The target is an ATP synthase F1 complex delta/epsilon subunit N-terminal domain-containing protein from Candidatus Acetothermia bacterium.

Target sequence: MAGYSLAQMNVRLIGAERQVFSGEATALYAQGTEGWFGILSRHAPAIFALEDAPLRIVTDSGEHVFRVRAGVVHVRRDEVVILADEVSEGA

Starting nanobody, numbered sequentially along the chain: QVQLQESGGGLVQPGGSLRLSCAASGDVSSILALGWYRQSPGKQRELVATIFSDGYTYHVYSVKGRFTISRENAKNAWYLQMNSLKPEDTGVYYCHAFLRSGQTSWGQGTQVTVSS

The predicted pose of the binder on its target:
């Protein structure tokens, strides 16, 4: 019997000048103003403010880590849009 | 592509109000999010407020309750209503659009100066 697995969500990470990441993910973890938070598919509509901290995007092929400076995450249905002032990729 | 033009900046006393406007032309229907950013001299540009195409809004803590971002769909225009202005709100205010294509666009900026 097939068990339940995390559904994919579409994640887009946008810096001031360009889209830095676009892809399907099973989870996103980031530092918000009230602490660390995580987003899975089918999350209720929400907006989260981002701190200057690591942001992790978990995909079927692995984990992508970025450092973001100030921004906002908008979640609606299976769409996650992250707007950040600056984005740098992990080494 | 989208072109953005800001207007409505100026000189105002502390406690006063201004309304900034951002007019968009081009592929306006592709805008997923439009934001207002500001930059004071010698400082990094910072987010002030954002409105998403579904109507959800976000305002940074320092302006929450004083500034309101809004959209007028019929005119392809966005606004930043700024009330209870403080000297620390002084800076160049930019309109920024993020498109469904992944492209972004900036306006040219409009100066806001709050001083007695």
């Amino acid at each position: 019997m097939a068990g339940y697995s995390l559904a994919q969500m579409n994640v887009r990470l946008i810096g001031a000048e360009r889209q830095v990441f676009s892809g399907e993910a099973t989870a996103l973890y980031a530092q918000g103003t009230e602490g660390w938070f995580g987003i899975l598919s089918r999350h209720a509509p929400a907006i989260f403010a981002l701190e200057d901290a690591p942001l992790r995007i978990v995909t079927d092929s692995g984990e992508h880590v970025f450092r973001v400076r100030a921004g906002v995450v908008h979640v609606r249905r299976d769409e996650v849009v992250i707007l950040a002032d600056e984005v740098s990729e992990g080494a | 592509q989208v072109q953005l033009q800001e207007s409505g900046g100026g000189l105002v006393q502390p406690g006063g109000s201004l309304r900034l406007s951002c007019a968009a032309s081009g592929d306006v229907s592709s805008i997923l999010a439009l934001g207002w950013y500001r930059q004071s001299p010698g400082k990094q540009r910072e987010l002030v407020a954002t409105i998403f195409s579904d109507g959800y809004t976000y305002h940074v803590y320092s302006v929450k309750g004083r500034f309101t971002i809004s959209r007028e769909n019929a005119k392809n225009a966005w606004y930043l209503q700024m009330n209870s202005l403080k000297p620390e709100d002084t800076g160049v205010y930019y309109c920024h659009a993020f498109l469904r294509s992944g492209q972004t666009s900036w306006g040219q900026g409009t100066q806001v100066t709050v001083s007695s």

Every structure and binding effect described here is predicted by computer, not measured at the bench.

The first design makes the replacement Asp54Glu in the binder's CDR2, and in silico it underperforms the parent sequence, meaning the best design so far. Aspartate hydrogen-bonds to the target's His74 and forms a salt bridge with its Arg76. Glutamate keeps the hydrogen bond and still touches Arg76, but loses the salt bridge. The charge is unchanged, so the extra methylene probably misplaces the carboxylate. Asp54 stays.

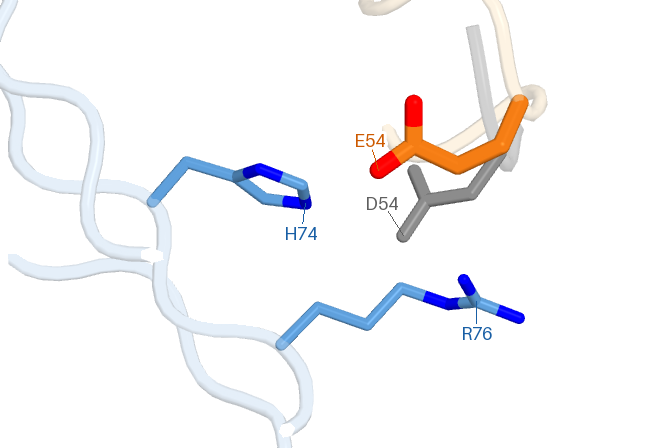
Asp54Glu beside the target's His74 and Arg76, with the old side chain gray, the new one orange and target residues blue. Only one of the repeated predictions is pictured each time, with dashes for its possible hydrogen bonds; a bond that most other predictions lack is treated as absent in the text.

Tyr56Met, also in CDR2, outperforms the parent sequence in silico. Tyrosine lies against the target's Pro45, Ile47 and His74, and methionine keeps these contacts while adding Ala46. A flexible, nonpolar chain may follow this surface more closely than a rigid ring. Met56 is carried forward.

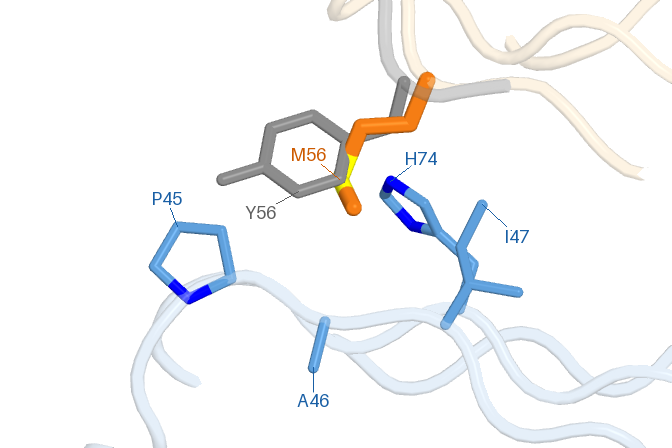
Tyr56Met with the target's Pro45, Ala46, Ile47 and His74.

With Leu32Arg in CDR1, the binder underperforms by a wide margin in silico. Leucine only grazes the target's Arg12, and the arginine variant cannot be placed reliably on the target. Repulsion between the arginines is a plausible cause, though there is no dependable structure to confirm it. Leu32 is kept.

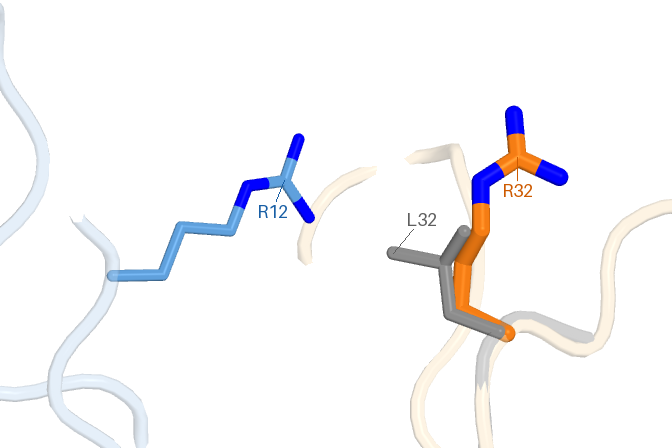
Leu32Arg, overlaid on the parent's pose, near the target's Arg12.

Next comes Tyr58His in CDR2, which outperforms its parent in silico. Both rings rest on the target's Ile47, Ala49 and Val72, and the binder's Phe52 now reaches Val72 as well. The smaller ring may let its neighbor settle closer to this hydrophobic patch. The parent sequence now contains Met56 and His58.

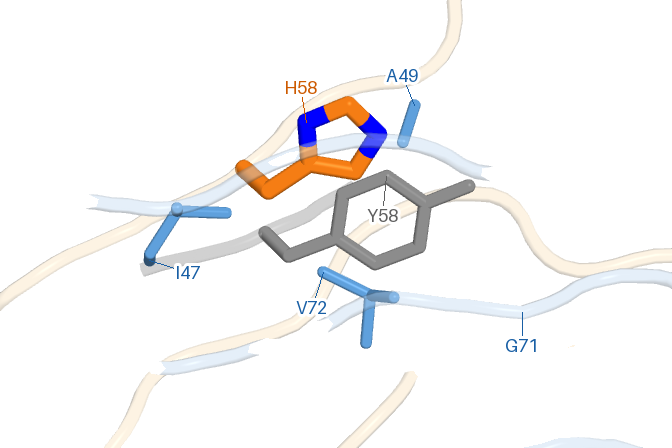
Tyr58His with the target's Ile47, Ala49, Gly71 and Val72.

Thr104Asp, in CDR3, underperforms heavily in silico. Threonine touches the target's Ala16 and hydrogen-bonds to its backbone, whereas aspartate makes no lasting contact. The framework shifts too, bringing the binder's Glu46 near the like-charged Asp85 of the target. Threonine's hydroxyl can donate a hydrogen bond and a carboxylate cannot, which may explain part of the loss. The replacement is discarded.

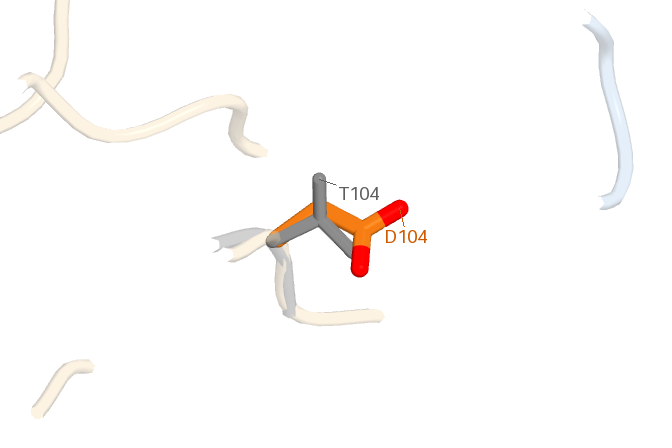
Thr104Asp, with the parent overlaid on the new pose and no target residue near enough to be drawn.

The CDR2 replacement Phe52Leu also underperforms greatly in silico. Phenylalanine spans the target's Ile47, Val72, His74 and Leu83, while leucine reaches only His74. The binder's Asp54 also loses its hydrogen bond to that histidine. Leucine is hydrophobic too, so the breadth of the ring appears to be what matters. Phe52 remains.

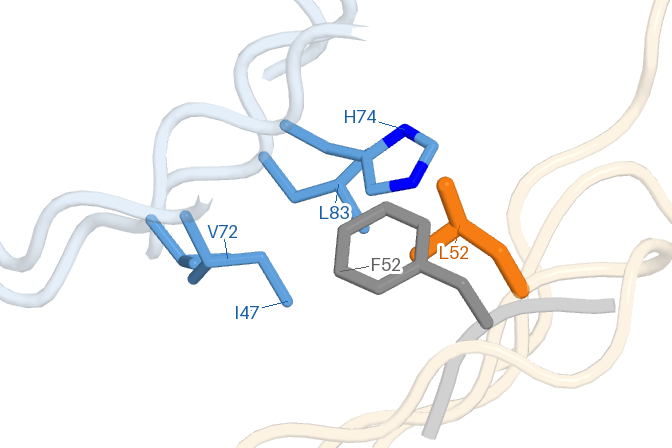
Phe52Leu among the target's Ile47, Val72, His74 and Leu83.

Met56Tyr restores the original residue, now alongside His58, and performs on a par with the parent sequence in silico. Both side chains contact the target's Ile47 and His74, with methionine also touching Ala46 and tyrosine Pro45. Methionine's earlier advantage therefore seems to depend on its surroundings, and either residue serves here. The parent sequence keeps Met56.

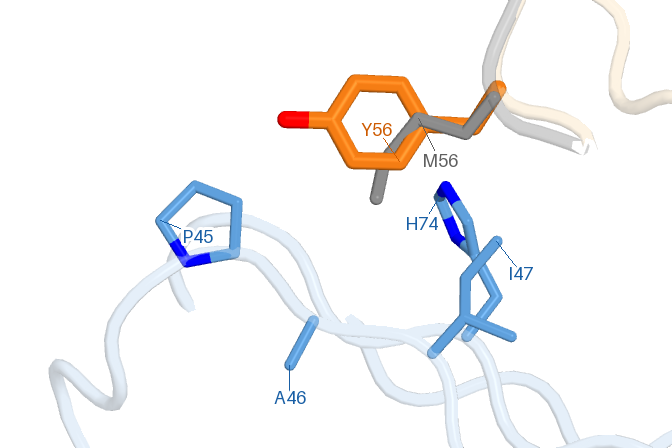
Met56Tyr with the target's Pro45, Ala46, Ile47 and His74.

A design carrying Gly102Glu in CDR3 underperforms severely in silico. Glycine forms a main-chain hydrogen bond with the backbone of the target's Gln19. Glutamate lies against Gln19 but no longer makes that bond, and the binder's Phe52 loses touch with the target's Val72. The charged side chain may pull the loop out of alignment. It is not retained.

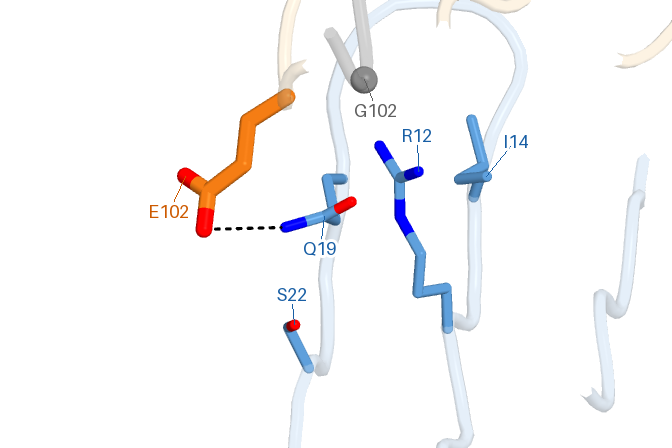
Gly102Glu near the target's Arg12, Ile14, Gln19 and Ser22.

Phe98Arg, in the same loop, underperforms the parent sequence drastically in silico. Phenylalanine sits on the target's Ile14 and Leu83, and with arginine no trustworthy binding arrangement emerges. Burying a charge against these aliphatic side chains would cost it its water without supplying a partner, which is the likely problem. Phe98 stays.

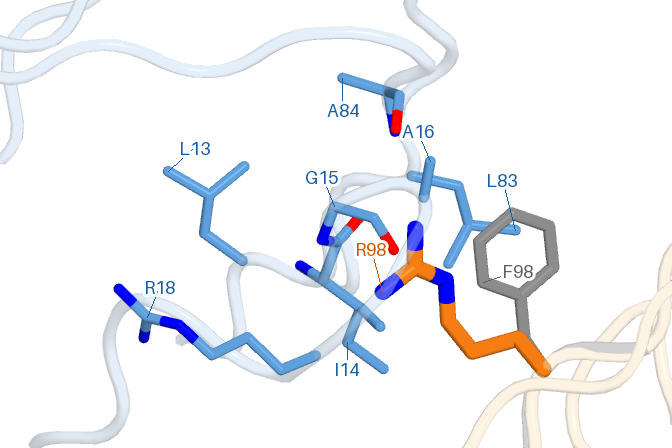
Phe98Arg, overlaid on the parent's pose, with target residues including Ile14, Ala16 and Leu83.

Back in CDR2, Asp54Tyr underperforms by a large margin in silico. In this parent, aspartate touches and hydrogen-bonds to the target's His74. Tyrosine leaves His74 and leans on Arg76, while the binder's Phe52 slips off the target's Val72. Together with the glutamate result, this suggests that the site prefers a short acidic side chain. Asp54 is again kept.

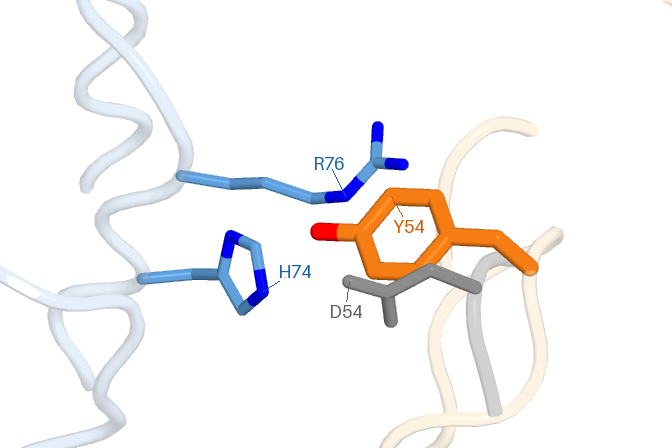
Asp54Tyr beside the target's His74 and Arg76.

The next design combines Asp54Thr and Met56Gln in CDR2 with Leu99Thr in CDR3, and it greatly underperforms in silico. In the parent, Asp54 bonds to the target's His74, Met56 covers its Ala46, Ile47 and His74, and Leu99 merely brushes its Arg12 and Ile14. The variant has no reliable pose. Removing the carboxylate and making position 56 polar could both hurt, but the effects cannot be separated. None is carried forward.

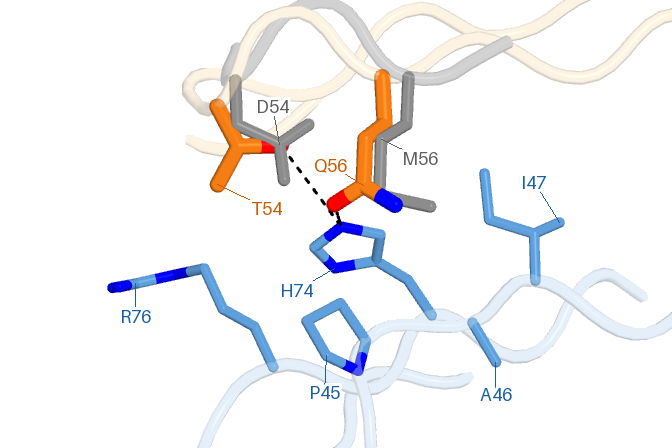
Met56Gln and Asp54Thr with the target's Pro45, Ala46, Ile47, His74 and Arg76.

Thr50Gln in CDR2, together with Phe98Val and Thr104Lys in CDR3, underperforms in silico. Glutamine contacts the target's Leu83, which threonine hardly reaches, and valine preserves phenylalanine's contacts with Ile14 and Leu83. Lysine still touches the target's Ala16, but hydrogen-bonds to the backbone of Gly15 instead. Meanwhile the binder's Tyr37 loses the target's Asp85, and its Gln44 and Arg45 lose contacts with the target's Arg69. These framework losses may outweigh what is preserved, though no single replacement can be blamed. The parent sequence is unchanged.

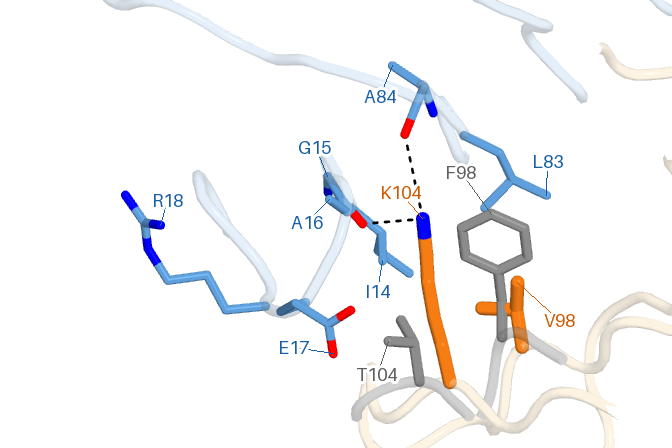
Thr104Lys and Phe98Val with target residues including Ile14, Gly15, Ala16 and Leu83.

In silico, Gly102Asn underperforms its parent by a long way. Asparagine gains a hydrogen bond to the target's Arg12 and touches Gln19 but, like glutamate, gives up the main-chain bond to Gln19. The binder's His96 and Trp106 also lose their hydrogen bonds to the backbone of the target's Ala16. The new side-chain bond apparently cannot make up for a disturbed loop, and the design is set aside.

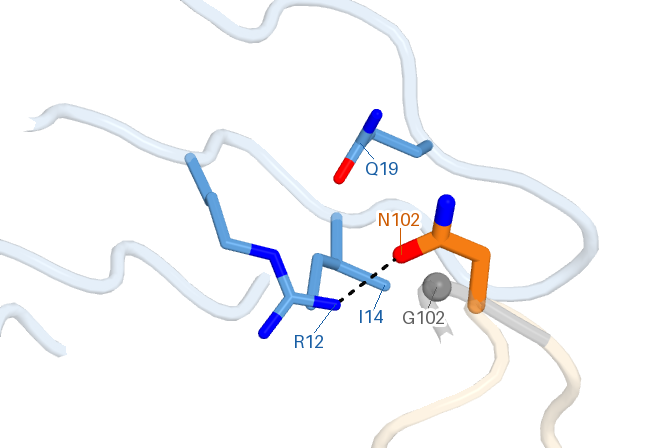
Gly102Asn with the target's Arg12, Ile14 and Gln19.

His96Ile, Leu99Ser and Gly102Met, made together in CDR3, outperform the parent sequence in silico. Isoleucine stays against the target's Ala16 without histidine's hydrogen bond to its backbone, and serine, like leucine, makes only glancing contact. Methionine rests on the target's Gln19 while preserving the main-chain bond, so that bond does not require glycine. In the framework, the binder's Tyr37 and Gln44 gain hydrogen bonds to the target's Asp85 and Arg69, respectively, although the binder's Arg100 loses its backbone bond to the target's Arg12. Added packing with the Gln19 pairing intact may help, but the credit belongs to the set. All three enter the parent sequence.

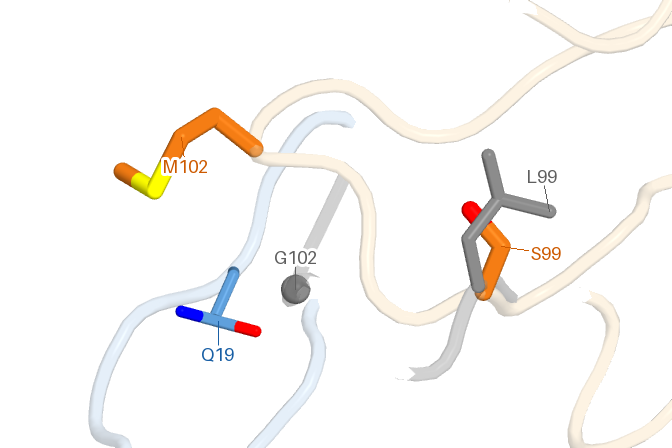
Gly102Met and Leu99Ser, with the parent overlaid on the new pose and the target's Gln19 drawn.

Against this new parent, Thr104Leu underperforms in silico. Threonine now hydrogen-bonds to the backbone of the target's Gly15 and Arg18, and pairs its own main chain with that of Glu17. Leucine trades these bonds for packing on Ile14 and Arg18, and the binder's Tyr37 and Arg45 lose their bonds to the target's Asp85. Considering aspartate and lysine as well, a small hydroxyl-bearing residue seems best suited to this exposed backbone. Thr104 is retained.

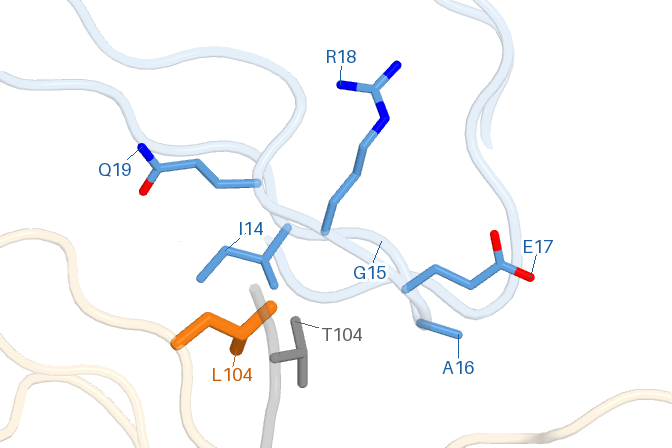
Thr104Leu beside the target's stretch from Ile14 to Gln19.

Arg100Met in CDR3 comes out level with the parent sequence in silico. Arginine lies against the target's Arg12, placing like charges close together, and methionine keeps the contact without the charge. Relief from repulsion might be expected to help, and the contacts do not explain why it does not. Arg100 stays.

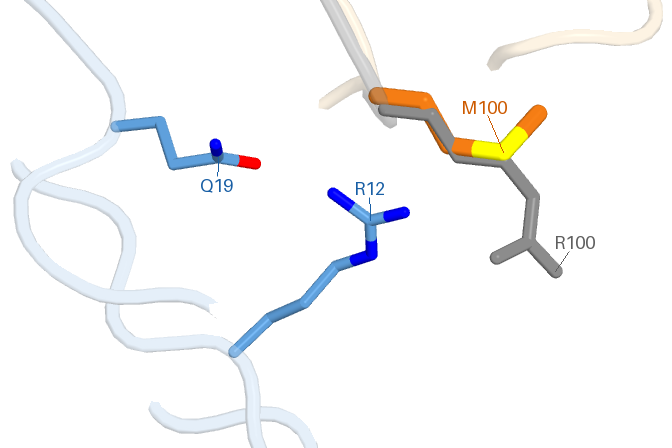
Arg100Met near the target's Arg12 and Gln19.

The CDR1 replacement Ala33Phe underperforms sharply in silico. Alanine scarcely reaches the target's Leu83, while phenylalanine contacts Ile14, Val81 and Leu83. However, the binder's Tyr37 loses its hydrogen bond and packing with the target's Asp85, and its Arg45 loses the salt bridge to the same residue. The ring probably acts as a wedge, gaining local contact while displacing the framework. Ala33 is kept.

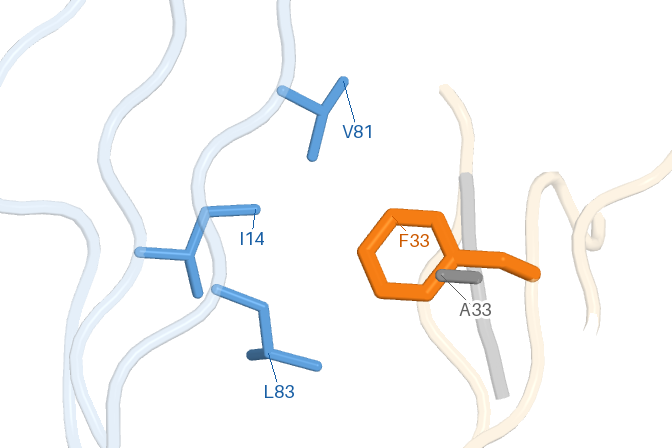
Ala33Phe with the target's Ile14, Val81 and Leu83.

The best design overall carries Tyr56Met, Tyr58His, His96Ile, Leu99Ser and Gly102Met. It far outperforms the starting nanobody in silico, and its interface is predicted with confidence.

Final sequence: QVQLQESGGGLVQPGGSLRLSCAASGDVSSILALGWYRQSPGKQRELVATIFSDGMTHHVYSVKGRFTISRENAKNAWYLQMNSLKPEDTGVYYCIAFSRSMQTSWGQGTQVTVSS

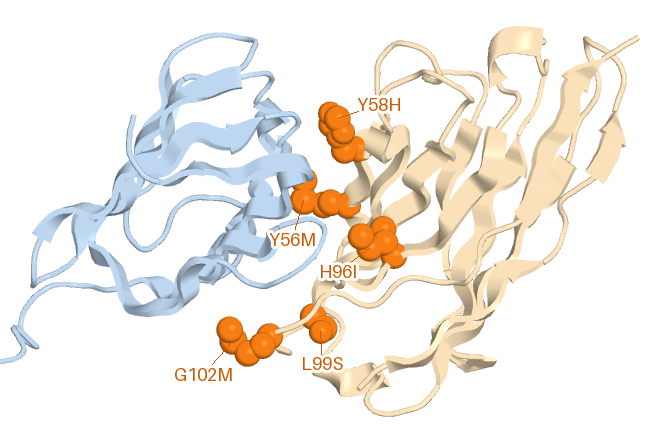
The whole final complex, with the target pale blue, the binder pale orange and side chains that differ from the start as orange spheres.

The predictions favor a binder that covers the hydrophobic face of the target's strands with well-fitted side chains. Phenylalanine at binder position 52 spans the target's Ile47, Val72, His74 and Leu83, and phenylalanine at 98 covers its Ile14 and Leu83. Beside them, the binder does well with methionine or tyrosine at 56, histidine at 58 and the short acid aspartate at 54, facing the target's His74 and Arg76.

Along the target's segment from Gly15 to Gln19, the predictions favor hydrogen bonds to the backbone. These come from the binder's Thr104 and Trp106, and from a residue at 102 that preserves main-chain pairing with Gln19, either glycine or methionine, the latter tested only alongside Ile96 and Ser99. The best design also holds the target's Asp85 through framework residues Tyr37 and Arg45, and its Arg69 through Gln44. Binder position 100 accepts arginine or methionine.

The binder changes to avoid, by these predictions, are arginine at 32 or 98, a bulky ring at 33, leucine in place of the ring at 52, longer side chains at 54, glutamate or asparagine at 102, and loss of threonine at 104. A new contact is unlikely to help if it costs the backbone pairing or the framework's hold on the target.